The surface our binder covers is a patch of strands and adjoining loops, where charged side chains lie among aromatic and aliphatic ones. It belongs to the HTH LytTR-type domain of RcoM, a CO-responsive transcriptional regulator from Rhodospirillum rubrum. All the structures and binding effects here are computed predictions, not measurements.

Our target is: VPLGLGETTEFVDTAGVIYLEADGHYSRVHTAFGHSFCPLALAELERRLDPDQFLRVHRSYIVALAHVRAFRKRESGGLLVMDTGAGDLVPIGRAQVTRLRGLLAI

Our starting design, an antibody Fv, is: VH: QVQLVQSGAEVKKPGSSVKVSCKASGGSFEHHPIHWVRQAPGQGLEWMGGILPLEDRIDYNQRFKGRVTITADESTSTAYMELSSLRSEDTAVYYCARPVGTSFEGPAFDYWGQGTLVTVSS VL: DIVMTQTPLSLSVTPGQPASISCRSSQSLLSDKGITLLHWYLQKPGQSPQLLIYFASKRESGVPDRFSGSGSGTDFTLKISRVEAEDVGVYYCMQTLQLPLTFGQGTKLEIK

In silico complex, binder last:
Amino acid sequence: VPLGLGETTEFVDTAGVIYLEADGHYSRVHTAFGHSFCPLALAELERRLDPDQFLRVHRSYIVALAHVRAFRKRESGGLLVMDTGAGDLVPIGRAQVTRLRGLLAI
Amino acid sequence: QVQLVQSGAEVKKPGSSVKVSCKASGGSFEHHPIHWVRQAPGQGLEWMGGILPLEDRIDYNQRFKGRVTITADESTSTAYMELSSLRSEDTAVYYCARPVGTSFEGPAFDYWGQGTLVTVSS
Amino acid sequence: DIVMTQTPLSLSVTPGQPASISCRSSQSLLSDKGITLLHWYLQKPGQSPQLLIYFASKRESGVPDRFSGSGSGTDFTLKISRVEAEDVGVYYCMQTLQLPLTFGQGTKLEIK
């Protein structure tokens, strides 16, 4: 089901999105089954996406909260283990760790 | 878009060392692995090793044990591969490559450098 | 080490005819997450390798739909439904299930 991201149904079904990555003026969408191109920058995506479902965790990354499999605490922020097939890691800054823990009730 | 630009061709004598650079642009350098793959003339591809700064991880193909050193400089977004004790069979094109995702193994390599020819003259 | 074996090693094809390249691994490439970690590359003459197919069957962006990948476990196939002149080069399969990462020995495709 497209959400305010899609200019076409081929671009993004937000239900399958695991995380989004900055790619110059555009973004790359990561899903369990691969990756695809999004013509919107992360700043625009952050404004359009539901903040109860998505969190900007780094200047280069937005994650789908439902697809965060694990959190590894580090001295400076942490690493999120994403529910991609390869188990991609996404860094999270110190400022966002507290917010993530509140949103995931951990 | 991510681009990987490698240093120029080199001619080396047996017993010396070579250090090839791979400068990444268009993305977060420290979050993605950089792998090194070589190709001897007329032959196939051989993985040498890789580095992932995000996890402080470096792994080598045991076939190059003790001769290859892979490093990264995050401030310049540049990875390096140094091969020591060069032999004539080390004549090859050396590629750096990066997967789309952030995992060291699992993803395919979507971005490749242009390759660096290292010729070891005997 | 996982050994990757390609057949044939060389293939000469008339433009417009199909081509099929086989890759066999010495052990299953299915990960514990249910994803098959087998990829296909094309190296055109004088160029770096380029990704064609990832996860056995997924076409990389910009790759023509005449390319398709299939297979599971240890047996994989790359098919080109109608070969074009631009398809000339060497095709490699690669596994990324475990270190060391390994490639097949390559299949050279030529135009008759």

Binder residues carry H: or L: for the heavy or light chain, and target residues carry no prefix. Numbering runs sequentially along each chain. Every trial builds on the best design so far, the working design.

We begin with H:p.Pro99Gly and H:p.Val100Thr, both in CDR-H3. Predicted verdict: a loss. H:Val100 rests against Arg28 and His35; threonine keeps the His35 contact but meets Arg28 through a backbone hydrogen bond, while H:Tyr111 loses its bond to that arginine. Neither residue at H:99 touches the target steadily. A looser loop or added polarity could be responsible, and we keep the starting design.

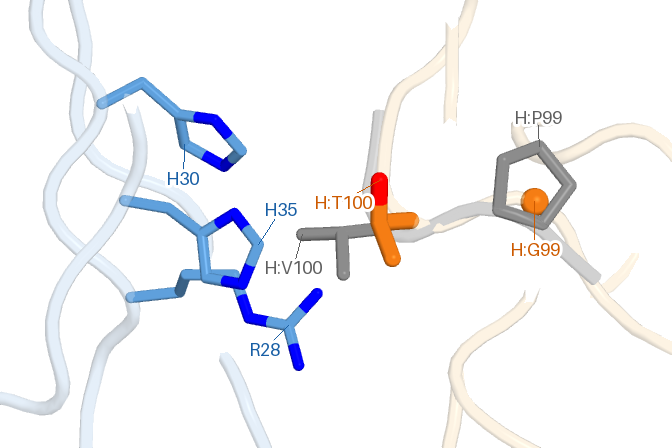
H:p.Pro99Gly and H:p.Val100Thr near Arg28, His30 and His35, with old side chains gray, new ones orange and target residues blue. These views use one predicted model apiece and draw its polar contacts as dashes; the text counts only contacts that most of the models share.

In our calculations, the CDR-H1 mutation H:p.His32Val is predicted to weaken binding. The histidine hydrogen-bonds to Glu21, whereas valine has no polar group and only grazes Glu21 and Tyr61. H:Arg98 picks up a salt bridge to Glu21, but that apparently fails to compensate. The histidine stays.

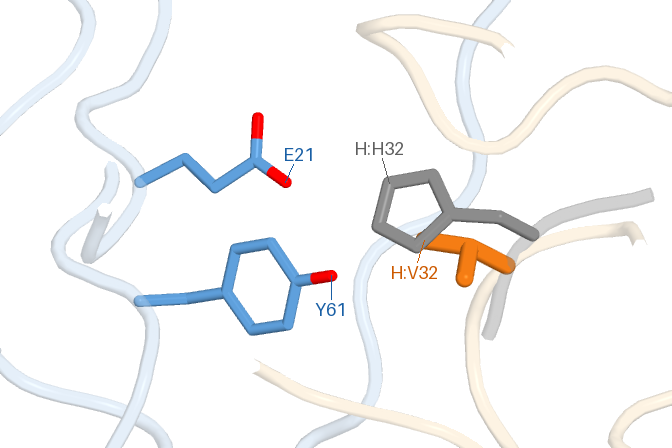
H:p.His32Val beside Glu21 and Tyr61.

Binding under H:p.Val100Tyr is predicted to be roughly preserved. The ring keeps valine's contacts with Arg28 and His35 and extends to His30. Elsewhere, contacts come and go, with H:Leu54 losing its backbone bond to Arg74. Gains and losses may cancel, and we retain valine.

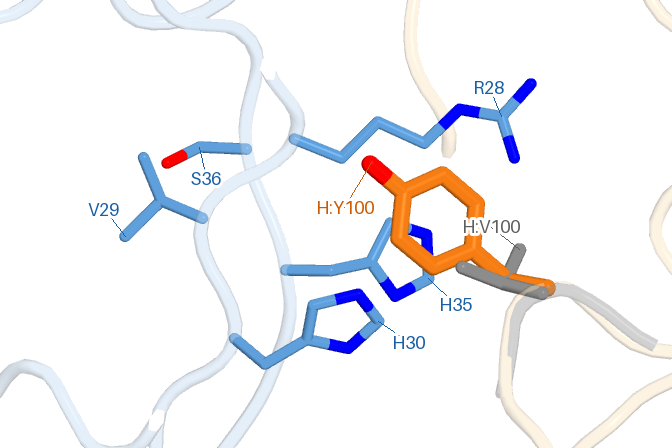
H:p.Val100Tyr with Arg28, His30 and His35.

With H:p.Thr102Gly and H:p.Asp110Glu in CDR-H3, interaction with the target is expected to be favoured. Aspartate only skims His35; glutamate, one carbon longer, forms a salt bridge with Arg28. Glycine gives up threonine's hydrogen bond to the Leu89 backbone, though it may let the loop settle more easily. We cannot divide the credit, and both mutations enter the working design.

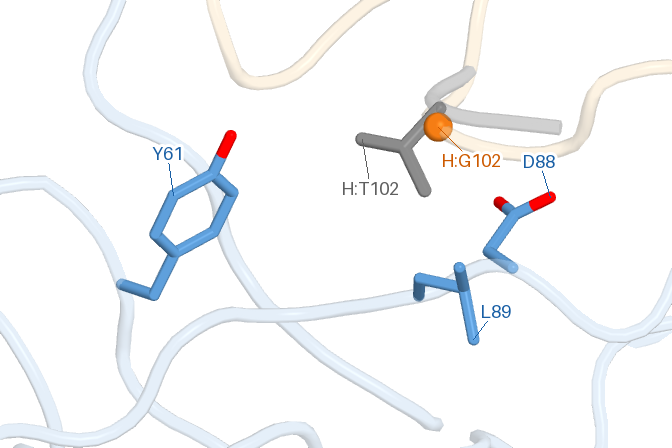
H:p.Thr102Gly near Tyr61, Asp88 and Leu89.

Versus the working design, the variant with H:p.Glu55Tyr and H:p.Val100Ala is predicted to be a far weaker binder. Beforehand, H:Glu55 in CDR-H2 lies against Leu89, and H:Val100 against His35. Afterwards, no reliable binding arrangement emerges. Extra bulk at one site or lost packing at the other might matter, but that is conjecture. We take neither forward.

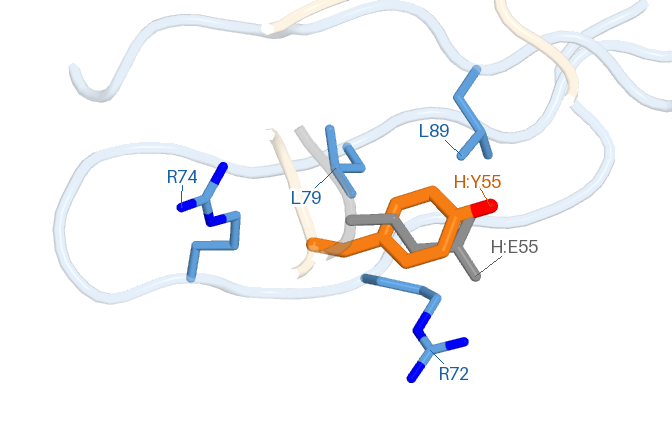
H:p.Glu55Tyr among Arg72, Arg74, Leu79 and Leu89.

Next come H:p.Pro107Tyr in CDR-H3 and L:p.Ser31Leu in CDR-L1. Predicted verdict: a gain. Proline touches Ala86; tyrosine keeps that contact, leans on Asp88 and hydrogen-bonds to it. Leucine settles against Gly85, which serine hardly reaches. The H:Gly102 backbone also bonds to Asp88 and the Leu89 backbone. A closer fit around this target loop plausibly explains the gain, and we keep both mutations.

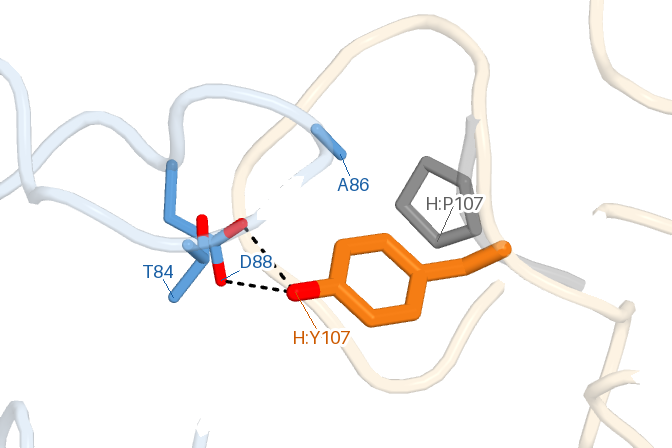
H:p.Pro107Tyr beside Thr84, Ala86 and Asp88.

In our calculations, H:p.Ser103Asn with H:p.Gly106Trp is predicted to weaken binding greatly. In CDR-H3, H:Ser103 nestles against Ala86 and hydrogen-bonds to its backbone, while H:Gly106 just brushes the same residue. The larger replacements may crowd this close approach, although the variant cannot be placed confidently enough to tell. Both are dropped.

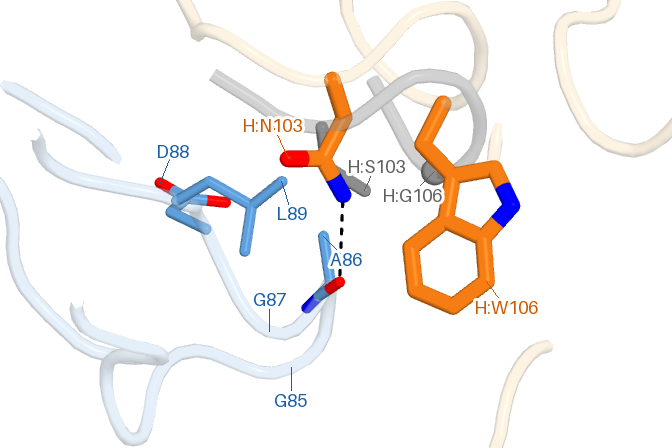
H:p.Ser103Asn and H:p.Gly106Trp along the stretch from Gly85 to Leu89.

Predicted binding under L:p.Lys33His and L:p.Tyr54Asn is severely impaired. In CDR-L1, L:Lys33 lies along Asp83 and Thr84, forming a salt bridge with the aspartate, while framework residue L:Tyr54 covers Gly34 and His35. The new contacts are uncertain. Losing a dependable positive charge, a broad ring or both could explain the result, and the working design stands.

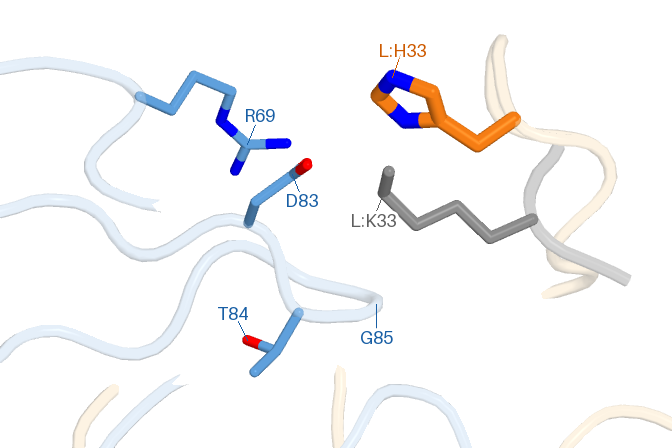
L:p.Lys33His near Arg69, Asp83, Thr84 and Gly85.

With H:p.His32Tyr and H:p.Gly101Tyr, interaction is expected to be strongly disfavoured. One tyrosine replaces the histidine bonded to Glu21; the other replaces a CDR-H3 glycine in glancing contact with Tyr19 and Asp88. There may be too little room for both rings, but we have no trustworthy pose to check. We discard the pair.

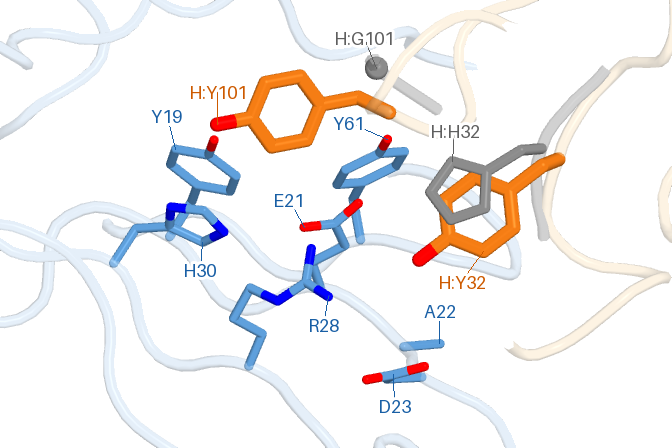
H:p.His32Tyr and H:p.Gly101Tyr near Tyr19, Glu21 and Arg28, with the old binder laid onto the new pose.

Versus the working design, H:p.Glu110Gln is predicted to give the weaker binder. Glutamine has glutamate's shape without its charge, and the Arg28 salt bridge fades to marginal contact with Arg28 and His35. It is tempting to blame the charge, but one substitution cannot separate that from glutamine's own effects. Glutamate stays.

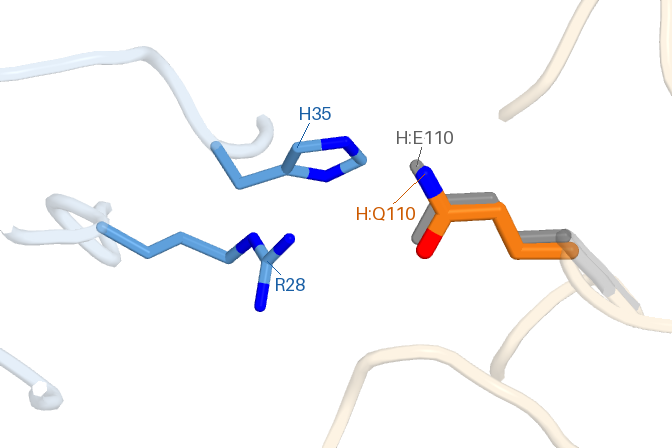
H:p.Glu110Gln with Arg28 and His35.

At the same position, we have H:p.Glu110Ser. Predicted verdict: about neutral. Serine makes no lasting target contact, so the Arg28 bridge disappears, as does the one between L:Lys33 and Asp83. Neither bridge therefore seems indispensable, and the contacts do not explain why serine fares better than glutamine. The working design is unchanged.

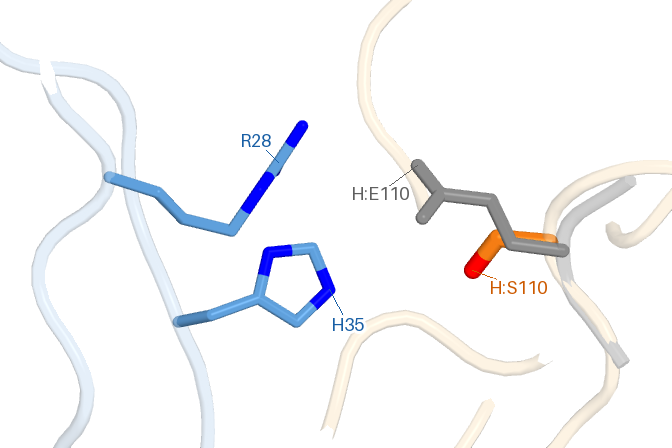
H:p.Glu110Ser with Arg28 and His35.

In our calculations, H:p.His32Tyr with H:p.Ser103Val is predicted to leave binding about the same. The pose, however, changes. Tyrosine lacks histidine's bond to Glu21, and valine trades serine's hold on Ala86 for Leu79, Leu89, Val90 and Pro91. That hydrophobic packing may offset the lost hydrogen bonds. We carry neither mutation forward.

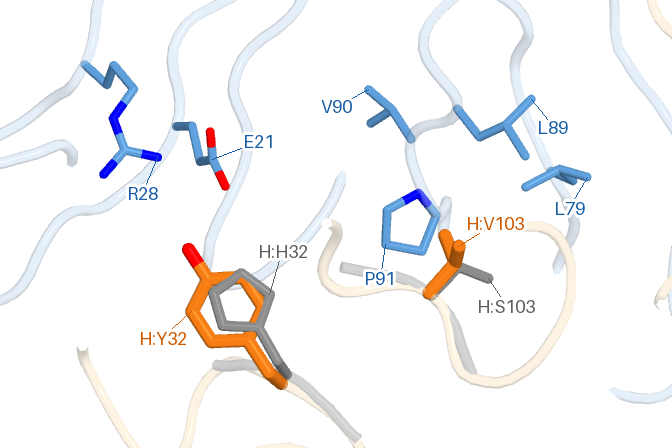
H:p.His32Tyr and H:p.Ser103Val near Glu21, Leu79, Leu89 and Pro91, with the old binder laid onto the new pose.

Predicted binding under H:p.Leu52Phe, in CDR-H2, is greatly improved. Yet leucine and phenylalanine alike only graze Leu89. Elsewhere, L:Ile35 gains contact with Phe33 and H:His31 loses its hydrogen bond to Tyr61, among other shifts that do not account for so large a gain. Perhaps the ring steadies the binder's own loops. It joins the working design.

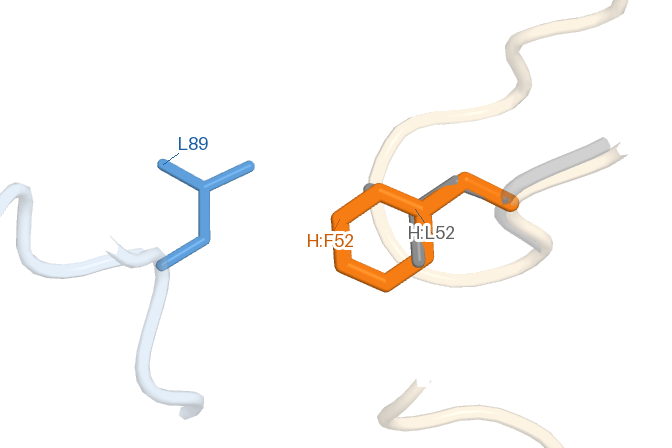
H:p.Leu52Phe beside Leu89.

With H:p.Leu54His and L:p.Tyr54Ser, interaction is expected to be heavily disfavoured. H:Leu54 sits on Leu79, Leu89 and Pro91, its backbone bonded to Arg74. L:Tyr54 covers Gly34 and His35 and bonds to the latter's backbone. The variant has no dependable pose; a more polar residue on the hydrophobic patch, or the missing tyrosine ring, may be the cause. Neither mutation is kept.

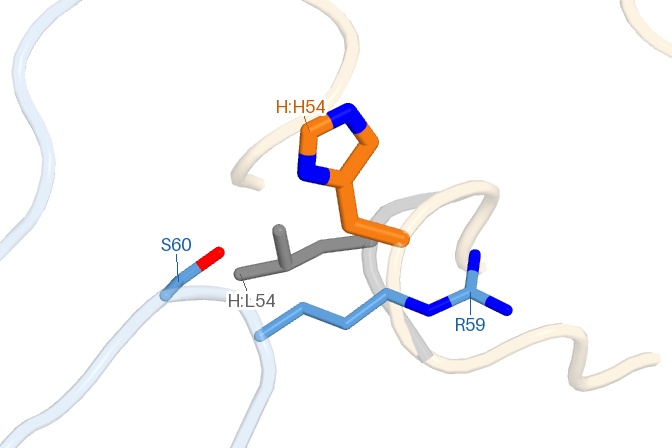
H:p.Leu54His near Arg59 and Ser60, with the old binder laid onto the new pose.

The best design overall thus carries H:p.Leu52Phe, H:p.Thr102Gly, H:p.Pro107Tyr, H:p.Asp110Glu and L:p.Ser31Leu. It is predicted to bind far better than the start, with a confidently modelled interface.

Its sequence is: VH: QVQLVQSGAEVKKPGSSVKVSCKASGGSFEHHPIHWVRQAPGQGLEWMGGIFPLEDRIDYNQRFKGRVTITADESTSTAYMELSSLRSEDTAVYYCARPVGGSFEGYAFEYWGQGTLVTVSS VL: DIVMTQTPLSLSVTPGQPASISCRSSQSLLLDKGITLLHWYLQKPGQSPQLLIYFASKRESGVPDRFSGSGSGTDFTLKISRVEAEDVGVYYCMQTLQLPLTFGQGTKLEIK

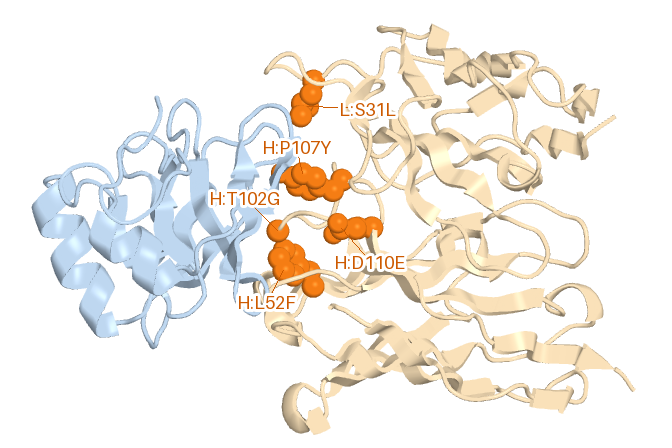
The whole complex, with the target pale blue, the binder pale orange and side chains that differ from the start as orange spheres.

So what does this target want? The predictions favour a close fit along Gly85 to Leu89, with glycine at H:102 offering backbone hydrogen bonds, a small serine at H:103, tyrosine at H:107 and leucine at L:31. They favour phenylalanine at H:52, the only gain traced to a single mutation, and a hydrogen-bonding histidine at H:32 facing Glu21.

The preferred model also has the H:His31 ring against His58, Tyr61 and Pro91, a leucine at H:54 on the hydrophobic patch, and the L:Tyr54 ring over Gly34 and His35. Valine or tyrosine serves at H:100, and glutamate or serine at H:110.

The predictions argue against valine at H:32, glutamine at H:110, and glycine at H:99 paired with threonine at H:100. The steepest predicted losses come with large rings replacing H:Gly101 or H:Gly106, small polar residues replacing L:Tyr54, or alanine at H:100 alongside tyrosine at H:55. Each of those comes from a double mutation, so the warning belongs to the pair.